# Side-chain replacements in a nanobody designed against Arabidopsis glutaredoxin-C13

Target, glutaredoxin-C13 from Arabidopsis thaliana: MDKVMRMSSEKGVVIFTKSSCCLCYAVQILFRDLRVQPTIHEIDNDPDCREIEKALLRLGCSTAVPAVFVGGKLVGSTNEVMSLHLSGSLVPLIKPYQSILY

Starting nanobody (the binder), numbered sequentially rather than by an antibody scheme: DVQLQESGGGLVQAGGSLRLSCAASGSVLDLFSIGWWRQAPGKEREFVARILLGYLPRLADSVKGRFTISIDSAENTLALQMNRLKPEDTAVYYCFAQDDGNYWGQGTQVTVSS

This is the structural model for those sequences.
């Protein structure tokens, strides 16, 4: 639990992923299209992978990955991110962390 | 700071219903998230349900179809309607909010007898 809290508290958008997860890539592409470079924690290579998965599920993610945090606050998995985006709520949340790429 | 106060816990027989309420010191609709967590004896605290940004609900798989989460904006309260209760639902239920920080209520005991 403490490790996940530290990893997720990094500023901006933080995404927990696995290398085999197609939806993880879709979520990453979405944030990059919205001009945010997320911090990626790929948990397959972490010796604590199972403990991280358990912690993410206990925090309320519907799946352990993707798990998306914005400003240290849990948004959720793919469904929550996409619901917020389609409703127009995602862009205002990430606006402080957007890069200007000219 | 957000202050949270739970109410509505108690003793109920299996198959019964309870409605929990959580009053917040600020507007519930202005919170990033507000929801319910529970802790059974000898277990870790676990997610039950939450509402993001005042409108987007999420329920844990173990309670889907039995529990409903809602906001009463007129009363400025979060509610958890718990139906078809089972003994494994026995726990202390905590209101939890995220905004500029993490805020917990004191908890309310729910006991489901068989």
């Amino acid at each position: 639990m403490d490790k996940v809290m530290r990893m997720s508290s990094e500023k901006g958008v933080v995404i927990f992923t696995k290398s085999s997860c197609c939806l993880c890539y879709a979520v990453q592409i979405l944030f990059r299209d919205l001009r945010v470079q997320p911090t990626i924690h790929e948990i397959d290579n972490d010796p604590d992978c199972r403990e991280i998965e358990k912690a993410l599920l206990r925090l309320g993610c519907s799946t352990a990955v993707p798990a998306v945090f914005v400003g240290g606050k849990l948004v959720g998995s793919t469904n929550e991110v996409m619901s917020l985006h389609l409703s127009g709520s995602l862009v205002p949340l990430i606006k402080p962390y957007q890069s200007i790429l000219y | 700071d957000v202050q949270l106060q739970e109410s509505g816990g108690g003793l109920v027989q299996a198959g019964g219903s309870l409605r929990l309420s959580c009053a917040a010191s600020g507007s519930v609709l202005d919170l990033f998230s507000i929801g319910w967590w529970r802790q059974a004896p000898g277990k870790e605290r676990e997610f039950v349900a939450r509402i993001l940004l005042g409108y987007l609900p999420r329920l844990a798989d173990s309670v889907k179809g039995r529990f409903t989460i809602s906001i009463d904006s007129a009363e400025n309260t979060l509610a958890l309607q718990m139906n078809r209760l089972k003994p494994e639902d026995t726990a202390v239920y905590y209101c939890f909010a995220q905004d500029d920080g993490n805020y917990w209520g004191q908890g309310t005991q729910v006991t489901v007898s068989s």

All structures and effects on binding described here are computational predictions, not measurements.

## 1. F32W + Y55N

Binder F32, in CDR1, lies against target K73, L74 and L93, while Y55, in CDR2, hydrogen-bonds to target S87 and S89. The F32W + Y55N variant's predicted grip is looser than that of the starting design, which remains the running best. The candidate cannot be placed reliably on the target, and the two replacements' effects cannot be separated.

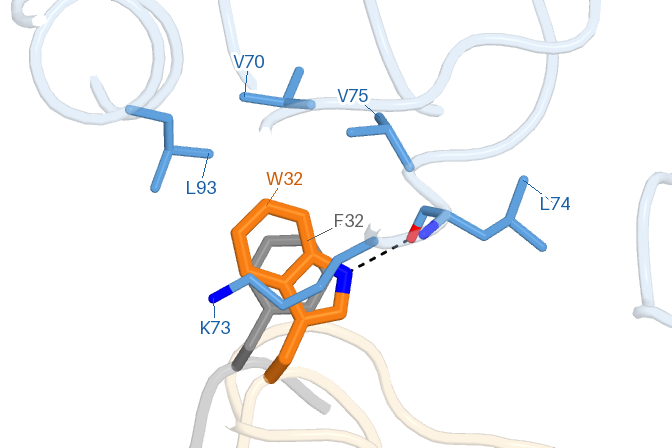
F32W beside target V70, K73, L74, V75 and L93, with the old side chain gray, the new one orange and target residues blue. Here and below, any dashes link polar atoms that lie close in one sampled model; a bond that most other predictions lack is treated as absent in the text.

## 2. N102D

Binder N102, in CDR3, only grazes target M5. N102D seems not to matter for predicted binding and is not kept. The aspartate finds no lasting partner, suggesting that this position is peripheral.

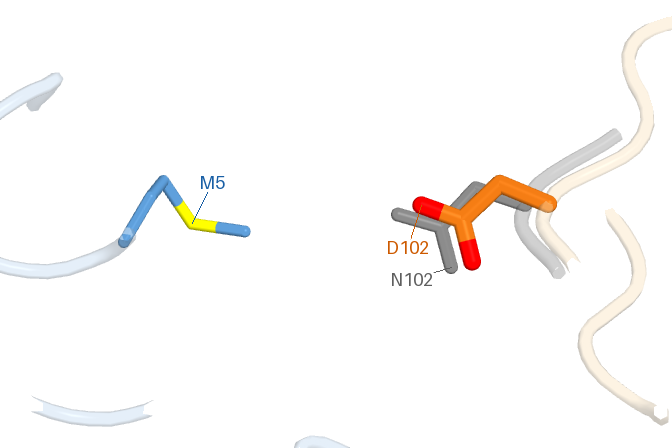
N102D near target M5.

## 3. L53N

Binder L53, in CDR2, makes marginal contact with target L84 and S89. Judged against the running best, the L53N variant's modelled hold is looser. No dependable binding geometry emerges. Leucine may shelter the nonpolar L84 or support its own loop in a way that polar asparagine cannot.

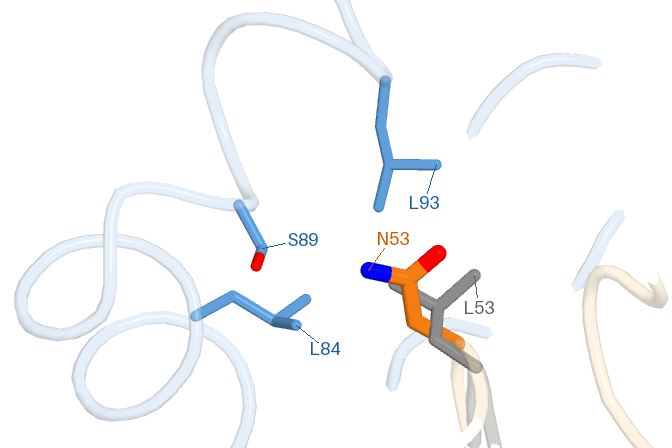
L53N with target L84, S89 and L93.

## 4. R58N

Binder R58, in CDR2, forms a salt bridge with target E80, hydrogen-bonds to the target G60 backbone and touches target S62. Carrying R58N, the nanobody is predicted to be a much stronger binder, and it becomes the running best.

The asparagine simply rests against E80. Binder W37 loses contact with the target's own R58, and binder L52 with target V75. These changes do not explain the gain, although a long, charged side chain may cost more to accommodate here than its polar bonds return.

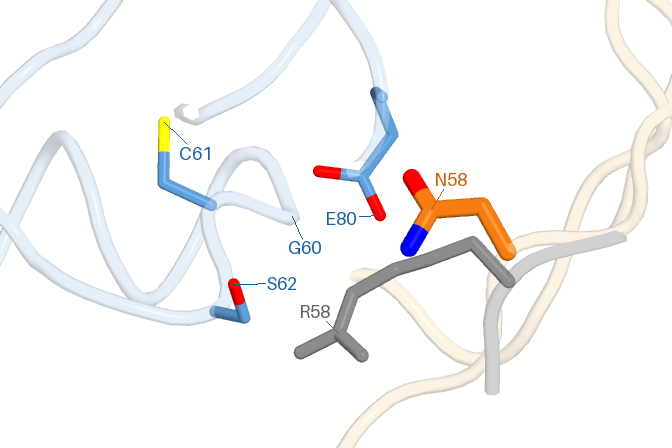
R58N with target G60, C61, S62 and E80.

## 5. Y55G + N58T

Binder Y55 lies against and hydrogen-bonds to target S87 and S89, and binder N58 touches target E80. This variant's computed grip is looser than before, so neither replacement is kept. Threonine gains a hydrogen bond to E80, but glycine makes no persistent contact. Losing the ring and loosening CDR2 could outweigh the new bond, though neither replacement is tested alone.

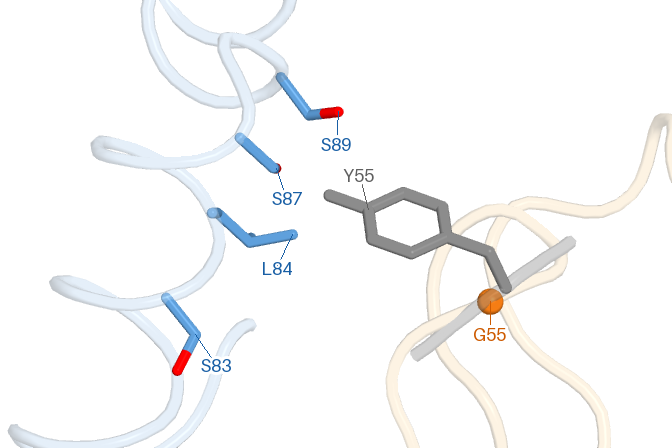
Y55G with target S83, L84, S87 and S89.

## 6. F32L

In the running best, binder F32 covers target strand residues K73, L74 and V75 and helix residue L93. F32L seems to hurt predicted binding severely, and the candidate has no well-defined position on the target. Leucine is still hydrophobic, so the site probably needs the breadth or flatness of a ring.

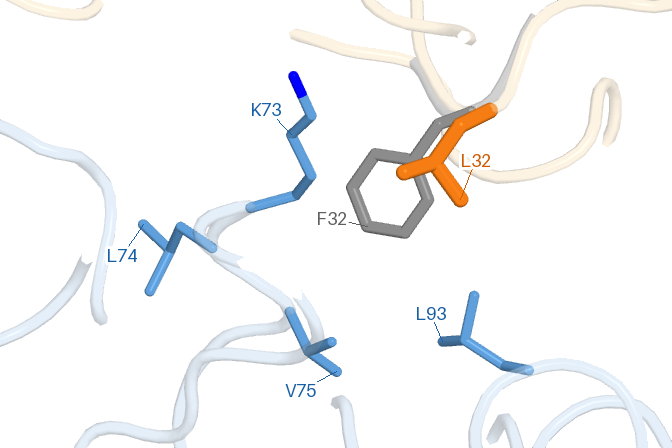
F32L with target K73, L74, V75 and L93.

## 7. L56T + D99Q

Binder L56, in CDR2, sits against target S83 and L84, while D99, in CDR3, just brushes target K73. Against the running best, this variant's modelled hold is far looser, and its placement is uncertain. Threonine offers less nonpolar surface, and glutamine removes a negative charge near the lysine. Either could contribute.

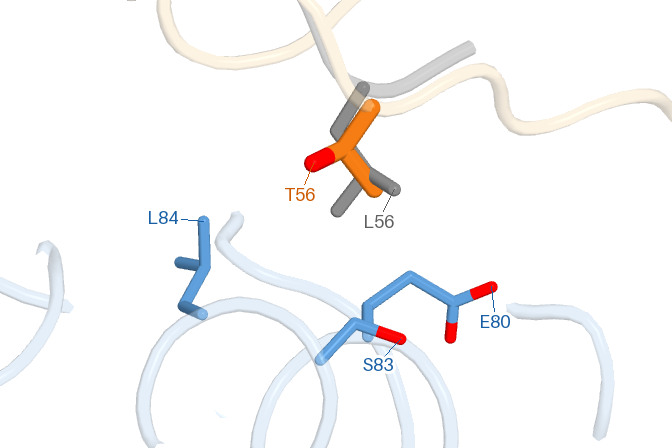
L56T with target E80, S83 and L84.

## 8. F32D

Binder F32 contacts the largely nonpolar patch of target K73, L74, V75 and L93. With F32D, the nanobody is expected to be a much weaker binder than the running best. No credible complex is obtained. Aspartate lacks the ring, and nearby K73 apparently cannot compensate for placing a charge against hydrophobic residues.

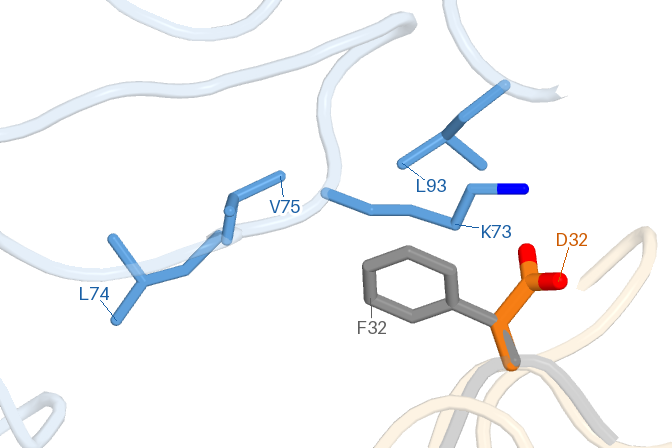
F32D, laid onto the earlier design's pose, with target K73, L74, V75 and L93.

## 9. R50K

Binder R50, in CDR2, hydrogen-bonds to the backbone of target L74 and V75. The R50K variant's predicted grip is much looser than before. Lysine keeps the bond to L74 but loses that to V75, and a new bond from binder N58 to the target G60 backbone does not make up for it. The charge is unchanged, so arginine's reach and its broad group of hydrogen-bond donors probably matter.

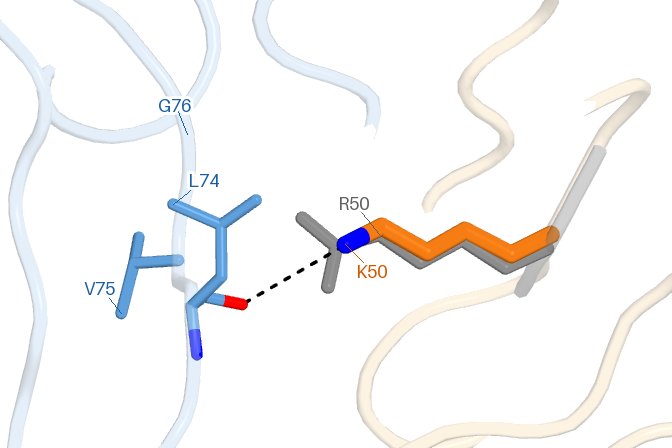
R50K with target L74, V75 and G76.

## 10. R50K + D99E

Binder R50 engages the target L74 and V75 backbone, and binder D99 lies at the fringe of target K73. Together, the replacements seem very damaging to computed binding. E99 gains a hydrogen bond to K73 through its own backbone, but K50 again misses V75. Since R50K alone incurs a large loss, it is the likely cause.

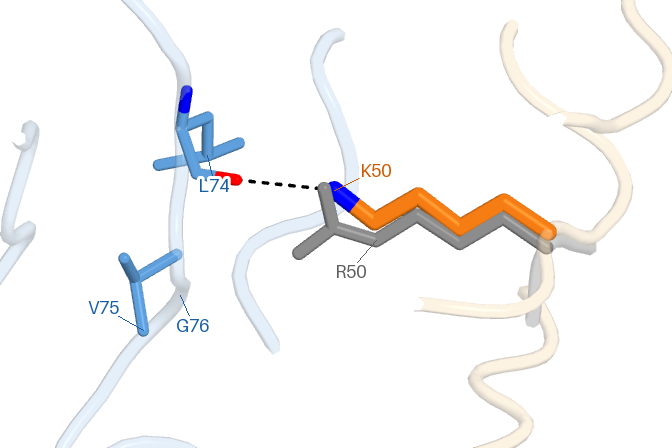
R50K, from the paired replacement, with target L74, V75 and G76.

## 11. Y55F

Binder Y55 touches target S87 and S89 and hydrogen-bonds to both. Judged against the running best, the Y55F variant's predicted hold is neither firmer nor looser, and tyrosine stays. Phenylalanine gives up the hydrogen bonds but still lies against both serines and adds target L84, which binder L52 now also meets. The hydroxyl appears dispensable, perhaps because nonpolar contact offsets its loss.

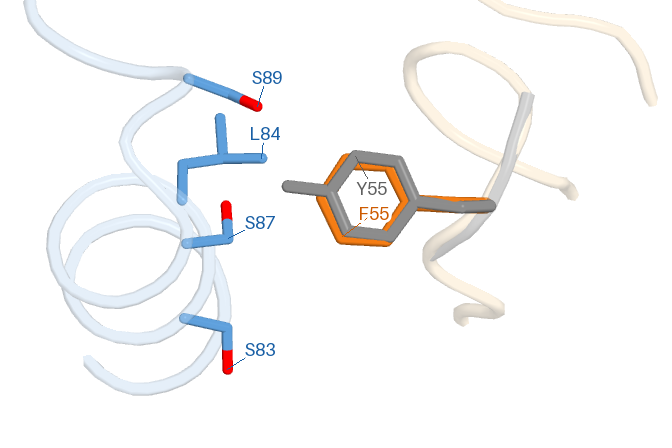
Y55F with target S83, L84, S87 and S89.

## 12. R50S

Binder R50 reaches the target strand's backbone at L74 and V75. Carrying R50S, the nanobody is predicted to be a far weaker binder than the running best. Serine makes no steady contact and is presumably too short to reach the strand. New contacts from binder L52 to target V75 and L84 do not compensate.

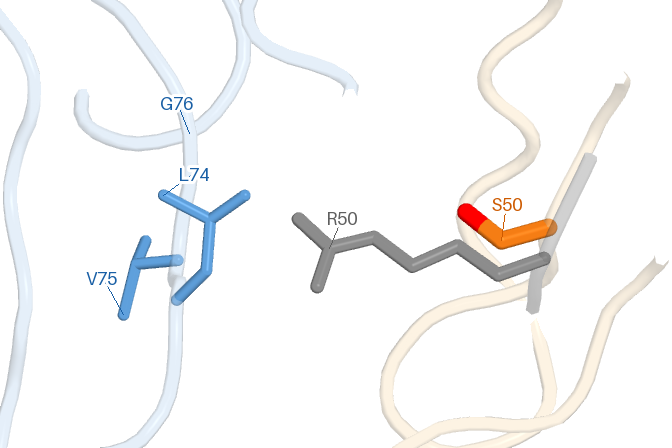
R50S with target L74, V75 and G76.

## 13. R50I

The side chain of binder R50 donates hydrogen bonds to target L74 and V75. The R50I variant's modelled grip is far looser than before. Isoleucine cannot make these bonds and settles against no target residue. Binder framework residue F47 also loses its backbone bond to target R58 and its contact with target L59. Hydrophobic bulk appears to be no substitute for arginine's bonding.

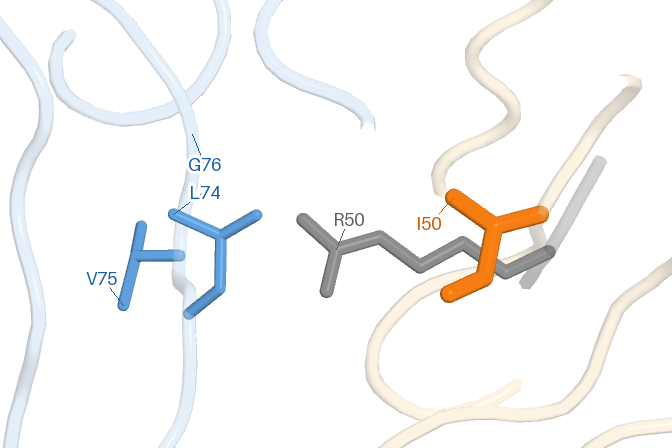
R50I with target L74, V75 and G76.

## 14. F32I

The ring of binder F32 spans target K73, L74, V75 and L93. F32I seems to hurt predicted binding greatly, leaving the arrangement of the complex unresolved. Isoleucine fares like leucine and aspartate, reinforcing the inference that this patch needs a large aromatic face.

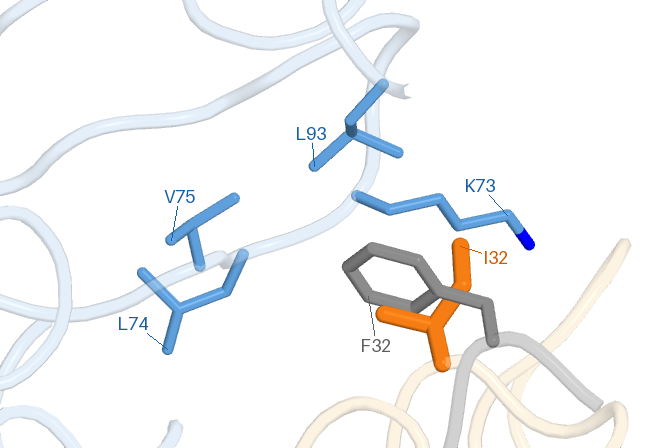
F32I with target K73, L74, V75 and L93.

## 15. L53V

In the running best, binder L53 rests against target L84. The L53V variant's computed hold is far looser by comparison, and it cannot be positioned with confidence. Valine is nonpolar but shorter, and it branches nearer the backbone. Taken with L53N, this suggests that leucine's shape matters as well as its hydrophobicity.

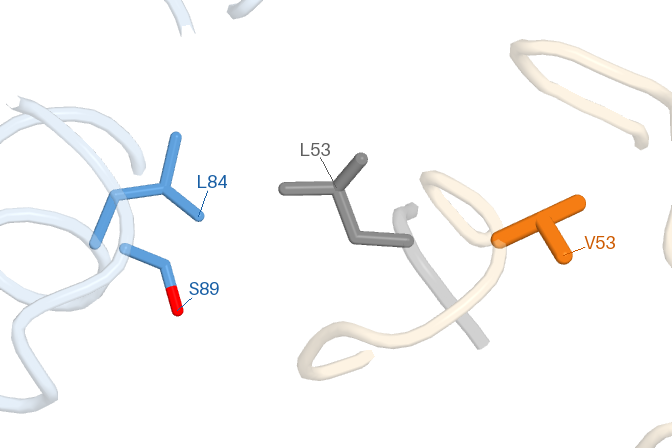
L53V with target L84 and S89.

## 16. N58I

Binder N58 lies against target E80. Carrying N58I, the nanobody is predicted to be a stronger binder, and it becomes the new running best.

Isoleucine keeps the E80 contact, possibly suiting the nonpolar stem of the glutamate. Binder W37 and R50 gain hydrogen bonds to the backbone of target R58 and G60, respectively, and binder F47 shifts its contact from target L59 to R58. Binder Y55 and L56 draw away from target S89 and L84, respectively. The gain may reflect this wider reseating.

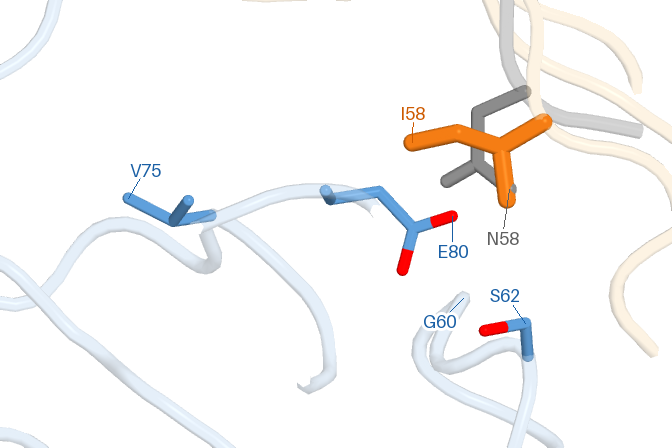
N58I with target G60, S62, V75 and E80.

## 17. F32W + Q98R

Binder F32 covers target K73, L74, V75 and L93, and Q98, in CDR3, touches target K73. This variant's predicted grip is tighter than before, and both replacements join the running best.

Tryptophan retains the ring contacts and adds a hydrogen bond to the L74 backbone, while binder R50 gives up its own bond there. R98 still lies against K73 despite their like charges. The indole offers a plausible explanation, but neither replacement is isolated. Its acceptance here casts suspicion on Y55N in candidate 1, although the backgrounds differ.

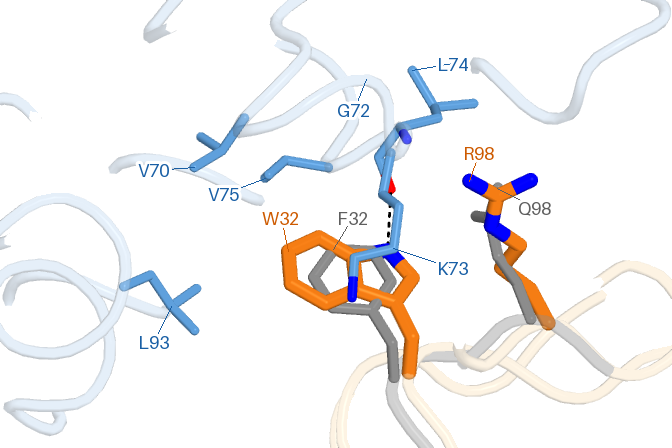
F32W + Q98R with target V70, G72, K73, L74, V75 and L93.

## 18. L52E

Binder L52, in CDR2, bridges target V75 and L84. L52E seems to hurt modelled binding badly, and no trustworthy complex results. Burying a carboxylate between these nonpolar side chains would probably strip it of water without supplying a partner.

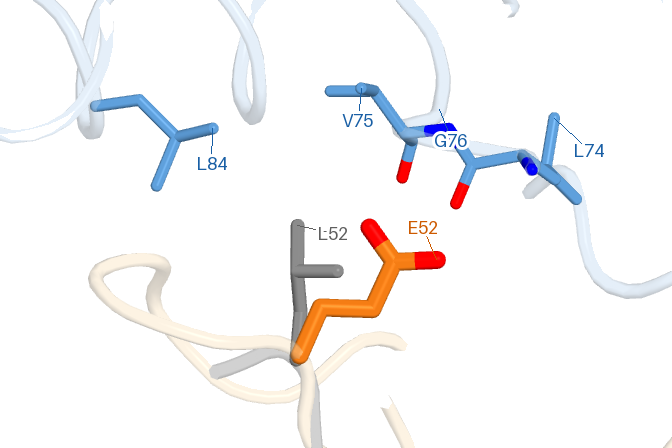
L52E, laid onto the earlier design's pose, with target L74, V75, G76 and L84.

## 19. L56E

Binder L56 now sits against target helix residues E80 and S83. Judged against the running best, the L56E variant's predicted hold is far looser, and its orientation is undetermined. Glutamate probably sacrifices nonpolar contact while bringing a repelling charge close to E80.

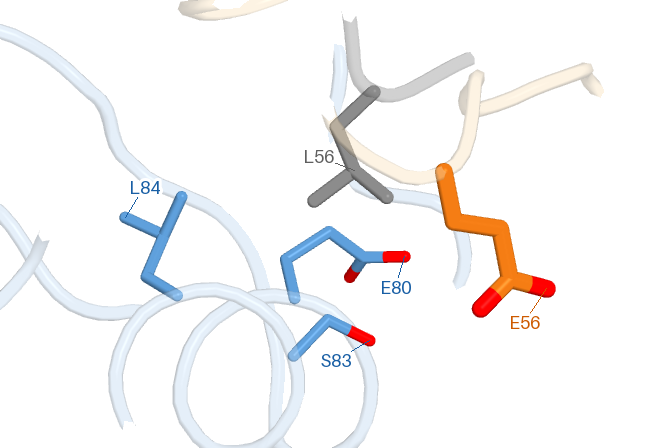
L56E, laid onto the earlier design's pose, with target E80, S83 and L84.

## What the target favors

The overall best is candidate 17, which differs from the start by F32W + R58I + Q98R. Its interface is modelled with confidence, and its predicted binding is far stronger than the starting design's.

Final sequence: DVQLQESGGGLVQAGGSLRLSCAASGSVLDLWSIGWWRQAPGKEREFVARILLGYLPILADSVKGRFTISIDSAENTLALQMNRLKPEDTAVYYCFARDDGNYWGQGTQVTVSS

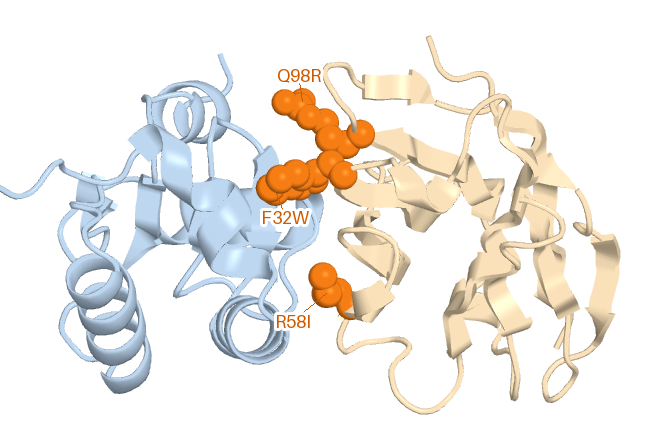
The final complex, with the target pale blue, the binder pale orange and side chains that differ from the start as orange spheres.

The predictions favor a large aromatic residue at binder position 32, covering target K73–V75 and L93, and arginine at binder position 50, hydrogen-bonding to the target backbone at V75 and, in the final model, G60. Along target E80–L84, they favor leucines at binder positions 52, 53 and 56. Near E80, isoleucine at binder position 58 is preferred to asparagine, and both are preferred to arginine despite its salt bridge. Binder position 55 accepts tyrosine or phenylalanine against target S87 and S89.

Binder W37, E44 and F47 engage the target around R58–G60, with E44 forming a salt bridge to R58, but these framework positions are untested. Binder R98 contacts target K73, with its separate contribution unknown.

The predictions argue against losing the ring at binder position 32, replacing R50 even with lysine, shortening L53, or introducing acidic side chains at binder positions 32, 52 and 56.